Q: The target is UPF0102 protein EA412_04760 from Bacteroidota: MSMENLEKGKKGEKLAKEYLLNKGYSIIAENWRSGRSEIDIIAKIENTLVFAEVKTRSTDYFGHPEESIGKQKKKMLQRGANNFLEDYAFEVEVRFDVISIIITNTQRKIYHIEDAFFMIEDDEGFRSVD
The parent sequence at the outset is a nanobody, numbered straight along its chain: QVQLQESGGGLVQAGGSLRLSCAASGSNLNIIVMDWDRQAPGKQRELVATINSEDITNYADSVKGRFTISRDNAKNTVYLQMNSLKPEDTAVYYCNALINSSGKRLRFYWGQGTQVTVSS

Co-folded model of the target and the binder:
């Protein structure tokens, strides 16, 4: 991995954090890990706990970010969210967001897709309810 | 039952200081994030300052350099030191938090608010 790509990734995550703060989110954790799951940003807005994936790109001519997130990545994000919630009782709404950061030599663009996908239920029943 | 209680509000002249406290009552509390919000009459509530479980802080641009958030985990209390107060800081200040109580129940909690009035 080149130093330039590492710097763009770190810059993208910083921009996403600043964007969320300016929108009234508070930041609970960044680059949170549990087992094999990694969550780029965990944030809070009103009564909602938000798990956000940050994608940094150097071009914006591909499709919308939520269209590019595969089933396995969604499953890993959901698993990480369940680990964060500790599988006991919780009385919070949960939301999965995607934040696409496009950094070119001449511009920076931020696309924030709130509620980009729902929690995926499978045979294991990852979704928690009270 | 967990409750948040704000204190320290009041009337102060412009240029003055106030220190707000937000105490969380209850046993076995893990405060994940604690926020100070404010709401002036006729305006939407806005985030003022936030502190997470690793003591990472963030501030609204309008208060940077004047306000400082801190916490005392032994007392389950979060503080907002407000210096160089301006009439524009006049609002009801609310604390709110995400708290994992007894290691088994994760919830959002809100205080009732404390009035801060800054006279010109």
């Amino acid at each position: 991995m080149s130093m330039e790509n590492l710097e763009k990734g770190k810059k993208g995550e910083k921009l996403a954090k600043e964007y969320l703060l300016n929108k009234g989110y508070s930041i609970i954790a960044e680059n949170w890990r549990s087992g094999r799951s990694e969550i780029d940003i965990i944030a809070k807005i009103e009564n909602t706990l938000v798990f956000a994936e940050v994608k940094t790109r150097s071009t914006d001519y591909f499709g919308h970010p939520e269209e590019s997130i595969g089933k396995q990545k969604k499953k890993m994000l959901q698993r990480g969210a369940n680990n964060f919630l500790e599988d006991y009782a919780f009385e919070v709404e949960v939301r999965f967001d995607v934040i696409s950061i496009i950094i070119t030599n001449t511009q920076r663009k931020i696309y924030h897709i709130e509620d980009a996908f729902f929690m995926i239920e499978d045979d294991e029943g990852f979704r928690s309810v009270d | 039952q967990v409750q948040l209680q704000e204190s320290g509000g009041g009337l102060v002249q412009a240029g003055g200081s106030l220190r707000l406290s937000c105490a969380a009552s209850g046993s076995n509390l893990n405060i994940i994030v604690m926020d100070w919000d404010r709401q002036a009459p006729g305006k939407q509530r806005e985030l003022v300052a936030t502190i997470n479980s690793e003591d990472i802080t963030n501030y609204a641009d309008s208060v940077k350099g004047r306000f400082t958030i801190s916490r005392d985990n032994a007392k389950n209390t979060v503080y907002l030191q407000m210096n160089s107060l301006k009439p524009e800081d006049t609002a009801v200040y609310y604390c709110n938090a995400l708290i994992n109580s007894s290691g088994k129940r994760l919830r959002f909690y809100w205080g009732q608010g404390t009035q801060v009035t800054v006279s010109s």
Every structure and outcome discussed here is a model's prediction, not a laboratory measurement. Take T50S + N52F + A97K + F108Y, made on that parent sequence. Is predicted binding to the target preserved, improved or reduced?

A: Reduced, by a large margin in the predictions. In the parent sequence, T50 and N52 sit in CDR2: T50 packs against the target's S26, while N52 packs on the target's I28 and its side chain hydrogen-bonds to that residue's backbone. In CDR3, A97 lies near the target's K44, and F108 packs across K44, N47, T48 and V92. With all four mutations, the model can't place the nanobody reliably, so no new contacts can be read. One likely contributor is N52F, since F has no polar side-chain group to replace N's hydrogen bond, but the four mutations aren't separated. The parent sequence stays.

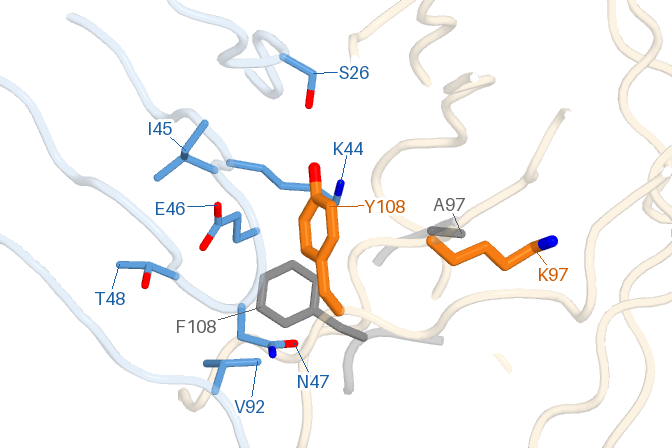
F108Y and A97K modelled onto the parent's pose, near target residues K44, N47, T48 and V92, with old side chains gray, new ones orange and the target's residues blue. Here and below, any dashes link polar atoms that lie close in one sampled model; the text goes by what most predictions agree on, which may be fewer bonds.

Q: Is the V33R + T50Q variant worth pursuing for binding?

A: No, it is predicted to bind far worse. V33, in CDR1, packs its small hydrophobic side chain on the target's I28, and T50 again rests on S26. The variant has no dependable predicted pose, so whatever R33 and Q50 might touch is unknown. A charged R is probably a poor replacement for V against a hydrophobic I, though T50Q could share the blame. The parent sequence is unchanged.

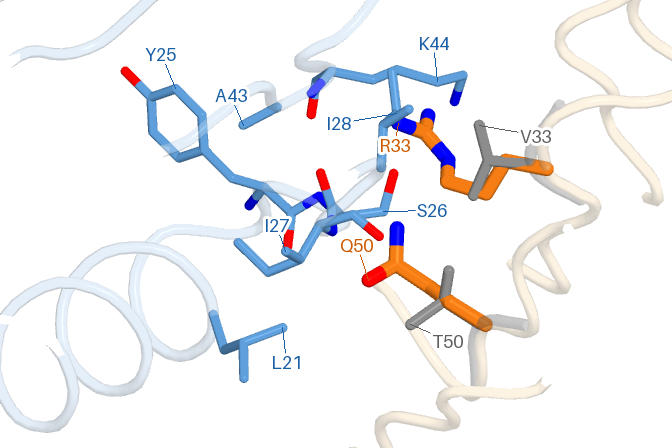
V33R and T50Q modelled onto the parent's pose, near target residues S26, I28 and K44.

Q: What is the impact of N58R + F108R on the predicted binding strength?

A: Predicted binding strength decreases greatly. N58, in CDR2, packs on the target's L21; F108 covers K44, N47, T48 and V92. Once both become R, the model loses confidence in how the two proteins meet. At 108, a likely problem is the positive charge of R close to the target's K44, which is also positive. The parent sequence is kept.

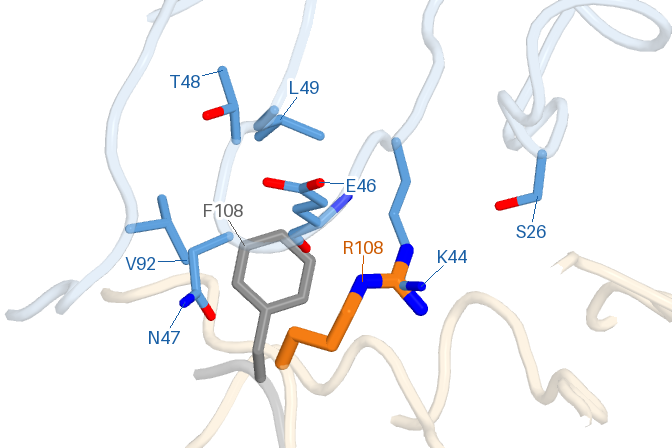
F108R modelled onto the parent's pose, near target residues K44, N47, T48 and V92.

Q: Does G103L + F108N preserve, improve or reduce predicted binding?

A: It is preserved: the variant is predicted to bind about as well as the parent sequence. G103, in CDR3, only grazes the target's E86 and Y88, and L103 makes no steady contact at all. N108 gives up F's packing but hydrogen-bonds to the target's K44 and to the backbone of E46. Elsewhere, L47 now packs on the target's L21, L98 packs on K44, and N58 hydrogen-bonds to K17. The new polar contacts may offset the lost packing. With no predicted gain, the parent sequence stays.

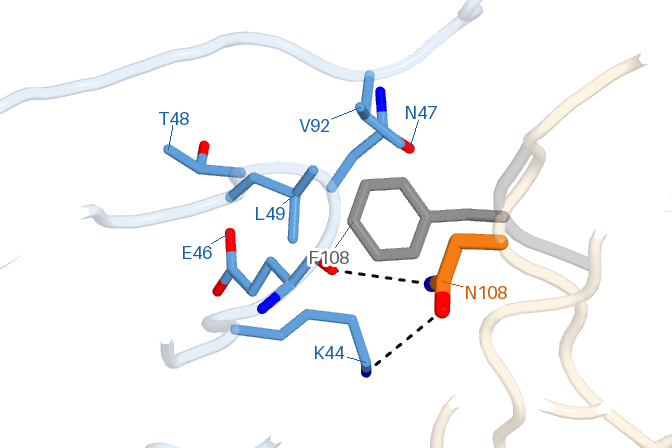
F108N beside target residues K44, E46, N47, T48, L49 and V92.

Q: Is I56T + N58W worth pursuing?

A: Yes, it is predicted to bind better, and it becomes the new parent sequence. Both residues are in CDR2. Position 56 has no steady target contact before or after, while position 58 packs on the target's L21 in both cases. Elsewhere, N52 gains a side-chain hydrogen bond to the backbone of the target's I27, and W110 packs on E46. The broad aromatic W probably covers L21 better than N does, but the two mutations aren't tested apart.

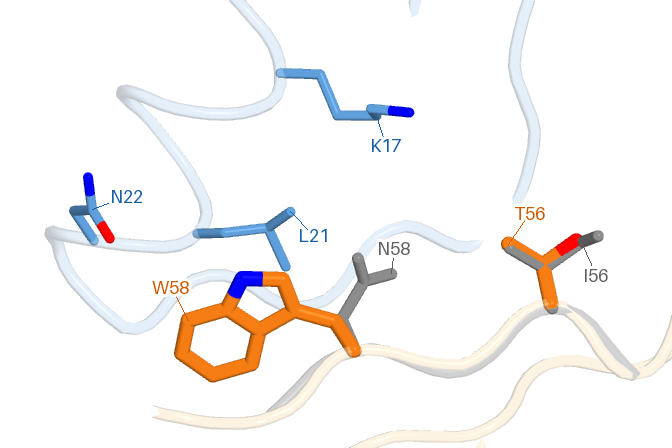
N58W and I56T beside target residues K17, L21 and N22.

Q: With W58 and T56 now in the parent sequence, what does V33D + L98K do to the predicted binding strength?

A: It decreases it greatly. V33 packs on the target's I28 and K44, and L98, in CDR3, lies close to I28, K44, L49 and V92. With D33 and K98 in place, the predicted complex is too uncertain to interpret. The pair puts charged groups where hydrophobic ones faced a largely hydrophobic patch, which is a plausible reason for the loss. The parent sequence remains as it was.

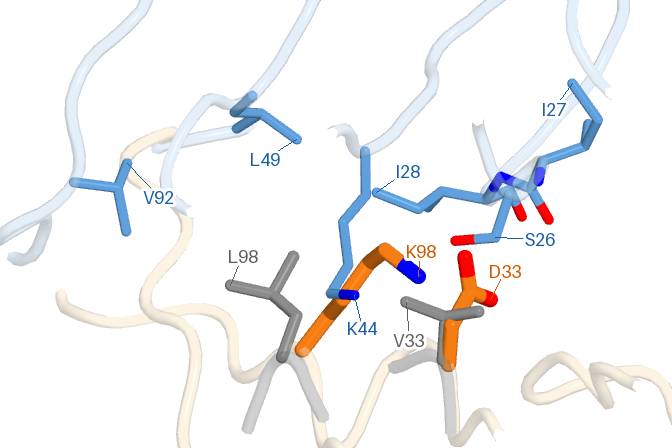
L98K and V33D modelled onto the parent's pose, near target residues I28, K44, L49 and V92.

Q: Is predicted binding preserved, improved or reduced following T50V + A97L + L98F + F108Y?

A: Reduced, again by a wide margin. T50 packs on the target's S26, A97 sits near K44, L98 lies beside I28, K44, L49 and V92, and F108 packs on K44, N47, T48, L49 and V92. No trustworthy arrangement survives the four mutations. The contacts don't say why, or which mutation matters most. The parent sequence holds.

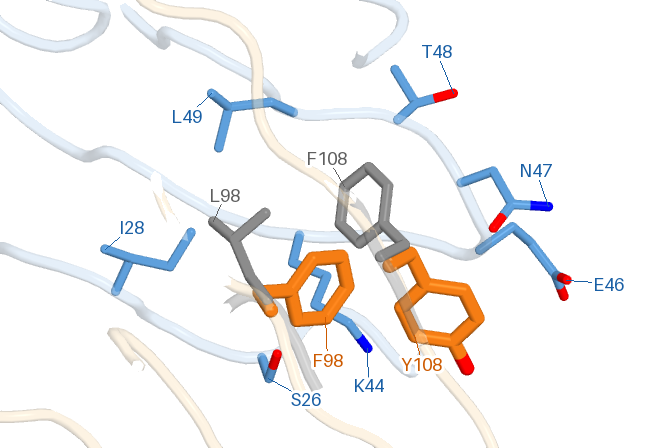
F108Y and L98F modelled onto the parent's pose, near target residues I28, K44, N47, T48 and L49.

Q: Is the L106F + F108H variant worth pursuing?

A: No, it is predicted to bind far worse. In CDR3, L106 pairs with the target's A89 and E91 through backbone hydrogen bonds, while F108 packs on K44, N47, T48, L49 and V92. The model gives no reliable pose for the variant. F106 still has a backbone that could form the same pairing, so the earlier contacts alone don't explain the size of the loss. The parent sequence stays.

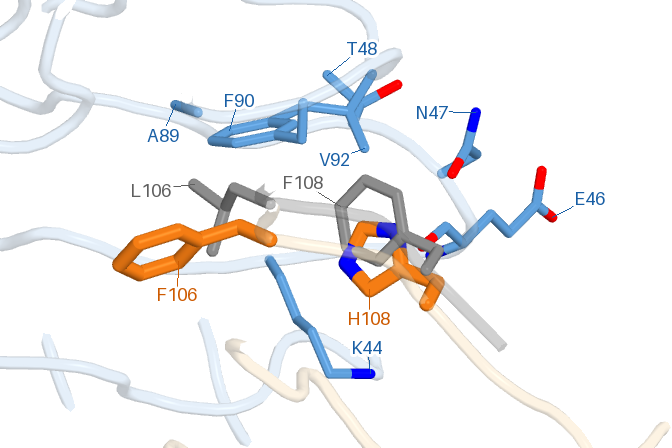
F108H and L106F near target residues K44, N47, T48, A89, F90 and V92.

Q: What does R105Y + F108S do to predicted binding strength?

A: It falls sharply in the predictions, though here the contacts can be followed. R105, in CDR3, forms a salt bridge with the target's E91; Y105 merely brushes A89. F108's broad packing shrinks to glancing contact between S108 and the target's K44, E46, N47 and V92. L98 now packs on K44, but W110 loses its packing on E46 and its hydrogen bond to N47. The likely reason is that neither replacement can do its predecessor's job: Y lacks R's positive charge, and S is much smaller than F. The parent sequence is retained.

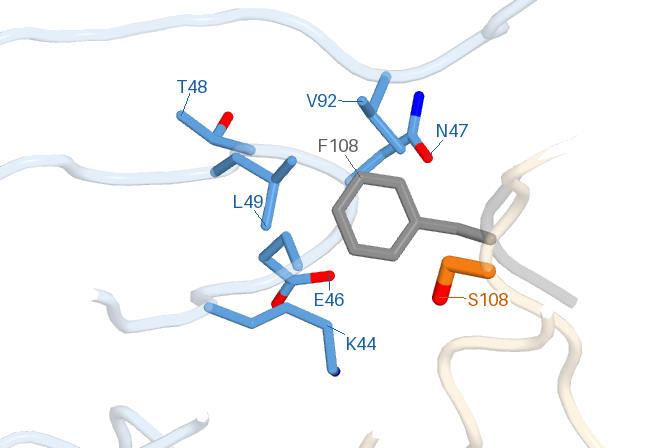
F108S beside target residues K44, E46, N47, T48, L49 and V92.

Q: Following W58N + G103R + K104A + R107K, is predicted binding preserved, improved or reduced?

A: Reduced, plainly but less drastically than in the worst cases. N58 still packs on the target's L21, and K107 keeps R107's packing and salt bridge with E91. The light contacts from G103 to E86 and from K104 to A89 disappear, as does V33's packing on K44. A smaller side chain at 58 probably covers L21 less well, but no single mutation can be held responsible. The parent sequence keeps W58 and the rest.

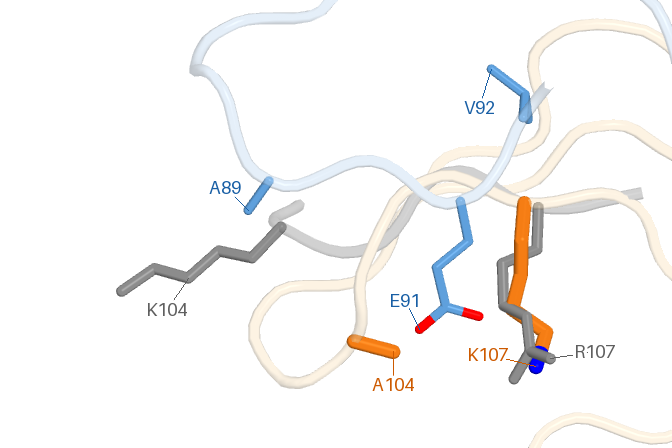
R107K and K104A beside target residues A89, E91 and V92.

Q: Is T50A + F108R worth pursuing?

A: No, the prediction is far weaker binding. T50 packs on the target's S26, and F108 on K44, N47, T48, L49 and V92. The model can't settle on a pose for the variant. As with the earlier F108R variant, a positive charge close to K44 is a likely difficulty, but T50A changes alongside it. The parent sequence stands.

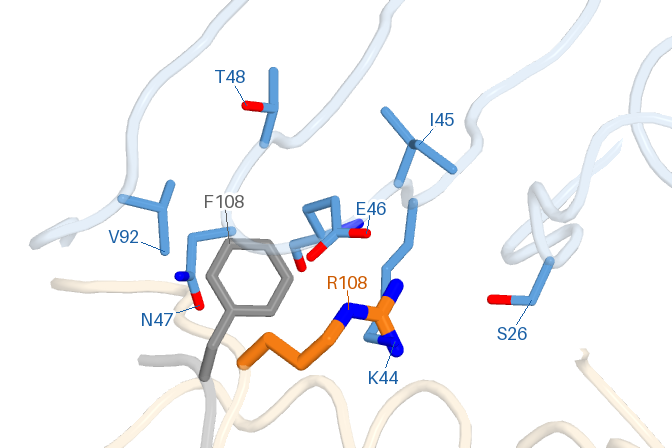
F108R modelled onto the parent's pose, near target residues K44, N47, T48 and V92.

Q: What is the impact of I32L + N100I on predicted binding strength?

A: Predicted binding strength increases, and this variant becomes the parent sequence. In CDR1, I32 packs on the target's I28, whereas L32 touches I28 and F84 only lightly. In CDR3, N100 has no steady contact, but I100 packs on the target's Y88, where K104 now packs too. A hydrophobic side chain at 100 probably suits the aromatic Y88 better than polar N, though the pair isn't split.

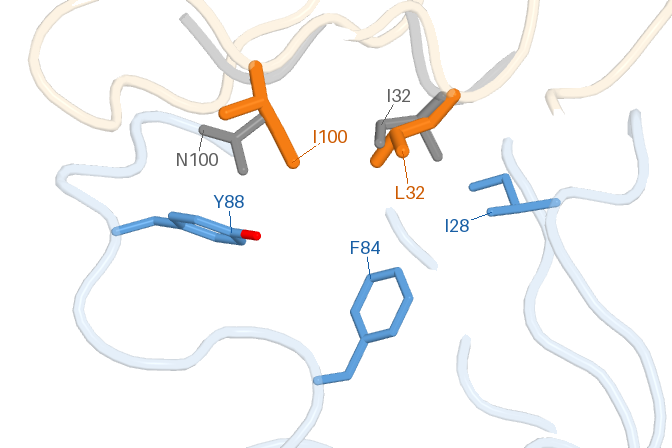
I32L and N100I beside target residues I28, F84 and Y88.

Q: On this new parent sequence, does N30R + K104G preserve, improve or reduce predicted binding?

A: Preserved, with no clear difference predicted. R30, in CDR1, lightly touches the target's Y88, where N30 had no steady contact. K104 forms a salt bridge with the target's D87, packs on Y88 and pairs with A89 through its backbone; G104 keeps only the backbone pairing. G has no side chain to make the other contacts, yet the prediction barely moves, so they may matter little or be offset by R30. The parent sequence keeps N30 and K104.

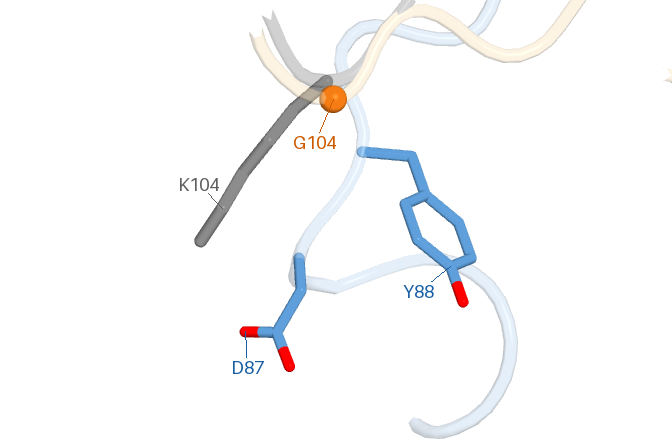
K104G beside target residues D87 and Y88.

Q: Is N30R + L98F + K104G + F108N worth pursuing?

A: Yes, it is predicted to bind better, and it becomes the parent sequence. L98 packs on the target's I28, but F98 packs on K44, N47, T48, L49 and V92, the very surface F108 had covered. N108 instead hydrogen-bonds to N47 and to the backbone of E46. R30 hydrogen-bonds to Y88, while G104 keeps its backbone pairing with A89. R45 also gains a salt bridge with E46, although W110 stops packing there. Since N30R + K104G alone changes little, the gain probably depends on L98F and F108N, which aren't separated from each other.

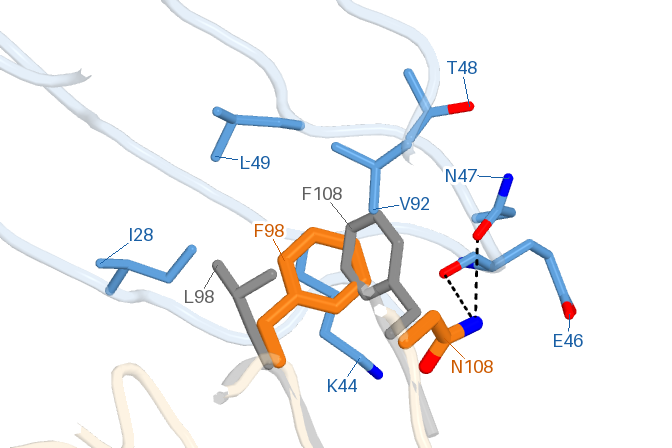
F108N and L98F beside target residues I28, K44, E46, N47, T48, L49 and V92.

Q: What does L32D + T50V do to predicted binding strength?

A: It decreases it greatly. L32 packs on the target's I28 and F84, and T50 on S26; the variant has no pose the model trusts. A negatively charged D is probably a poor match for those two hydrophobic residues, though T50V may contribute. The parent sequence is unchanged.

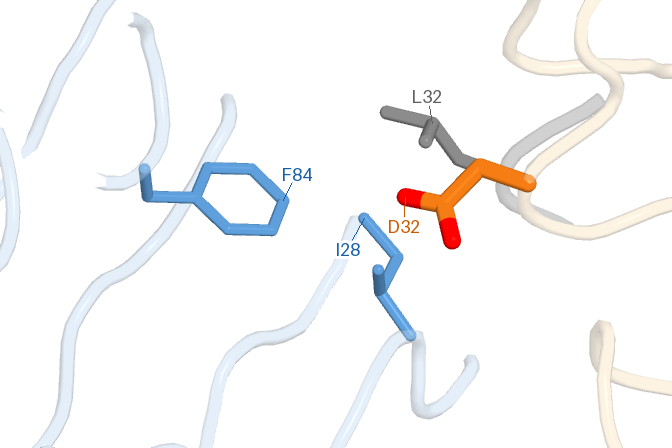
L32D modelled onto the parent's pose, near target residues I28 and F84.

Q: Which sequence is the overall best?

A: The one carrying N30R, I32L, I56T, N58W, L98F, N100I, K104G and F108N, predicted to bind far better than the starting nanobody: QVQLQESGGGLVQAGGSLRLSCAASGSNLRILVMDWDRQAPGKQRELVATINSEDTTWYADSVKGRFTISRDNAKNTVYLQMNSLKPEDTAVYYCNAFIISSGGRLRNYWGQGTQVTVSS

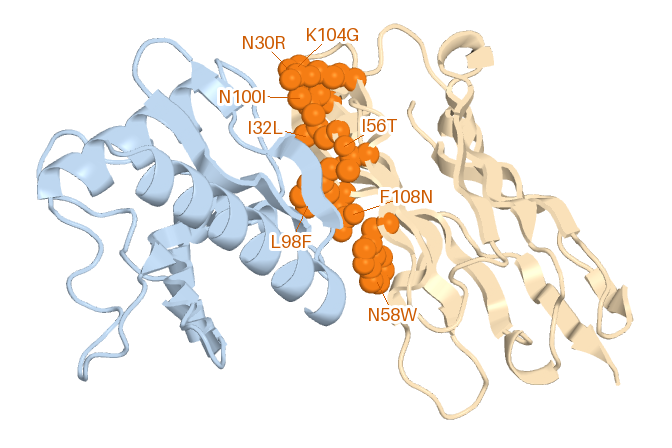
The whole final complex, with the target pale blue, the binder pale orange and the side chains that differ from the start shown as orange spheres.

Q: So what does this target want from a binder?

A: The predictions favor an aromatic side chain over the patch formed by the target's K44, N47, T48, L49 and V92. F108 fills that role at first; later F98 does, with N108 making polar contacts beside it. Y, R, H and S at 108 all appear in variants predicted to be much worse, always with other mutations.

Hydrophobic side chains suit positions 32 and 33, near the target's I28, and I100 suits Y88. W58 is favored over L21. At the other edge, R105 and R107 pair with the target's E91, and K107 can keep that contact. Positions 104 and 106 pair through their backbones, so the side chain at 104 seems dispensable. D35 and N52, which bond to K44 and S26 and to the backbones of I27 and I28, are sensible to keep.

The predictions advise against charges at 32 and 33, and against added positive charge near K44 from positions 97, 98 or 108. T50 is also best left alone: every variant that changes it is predicted to be far worse, though none changes it alone.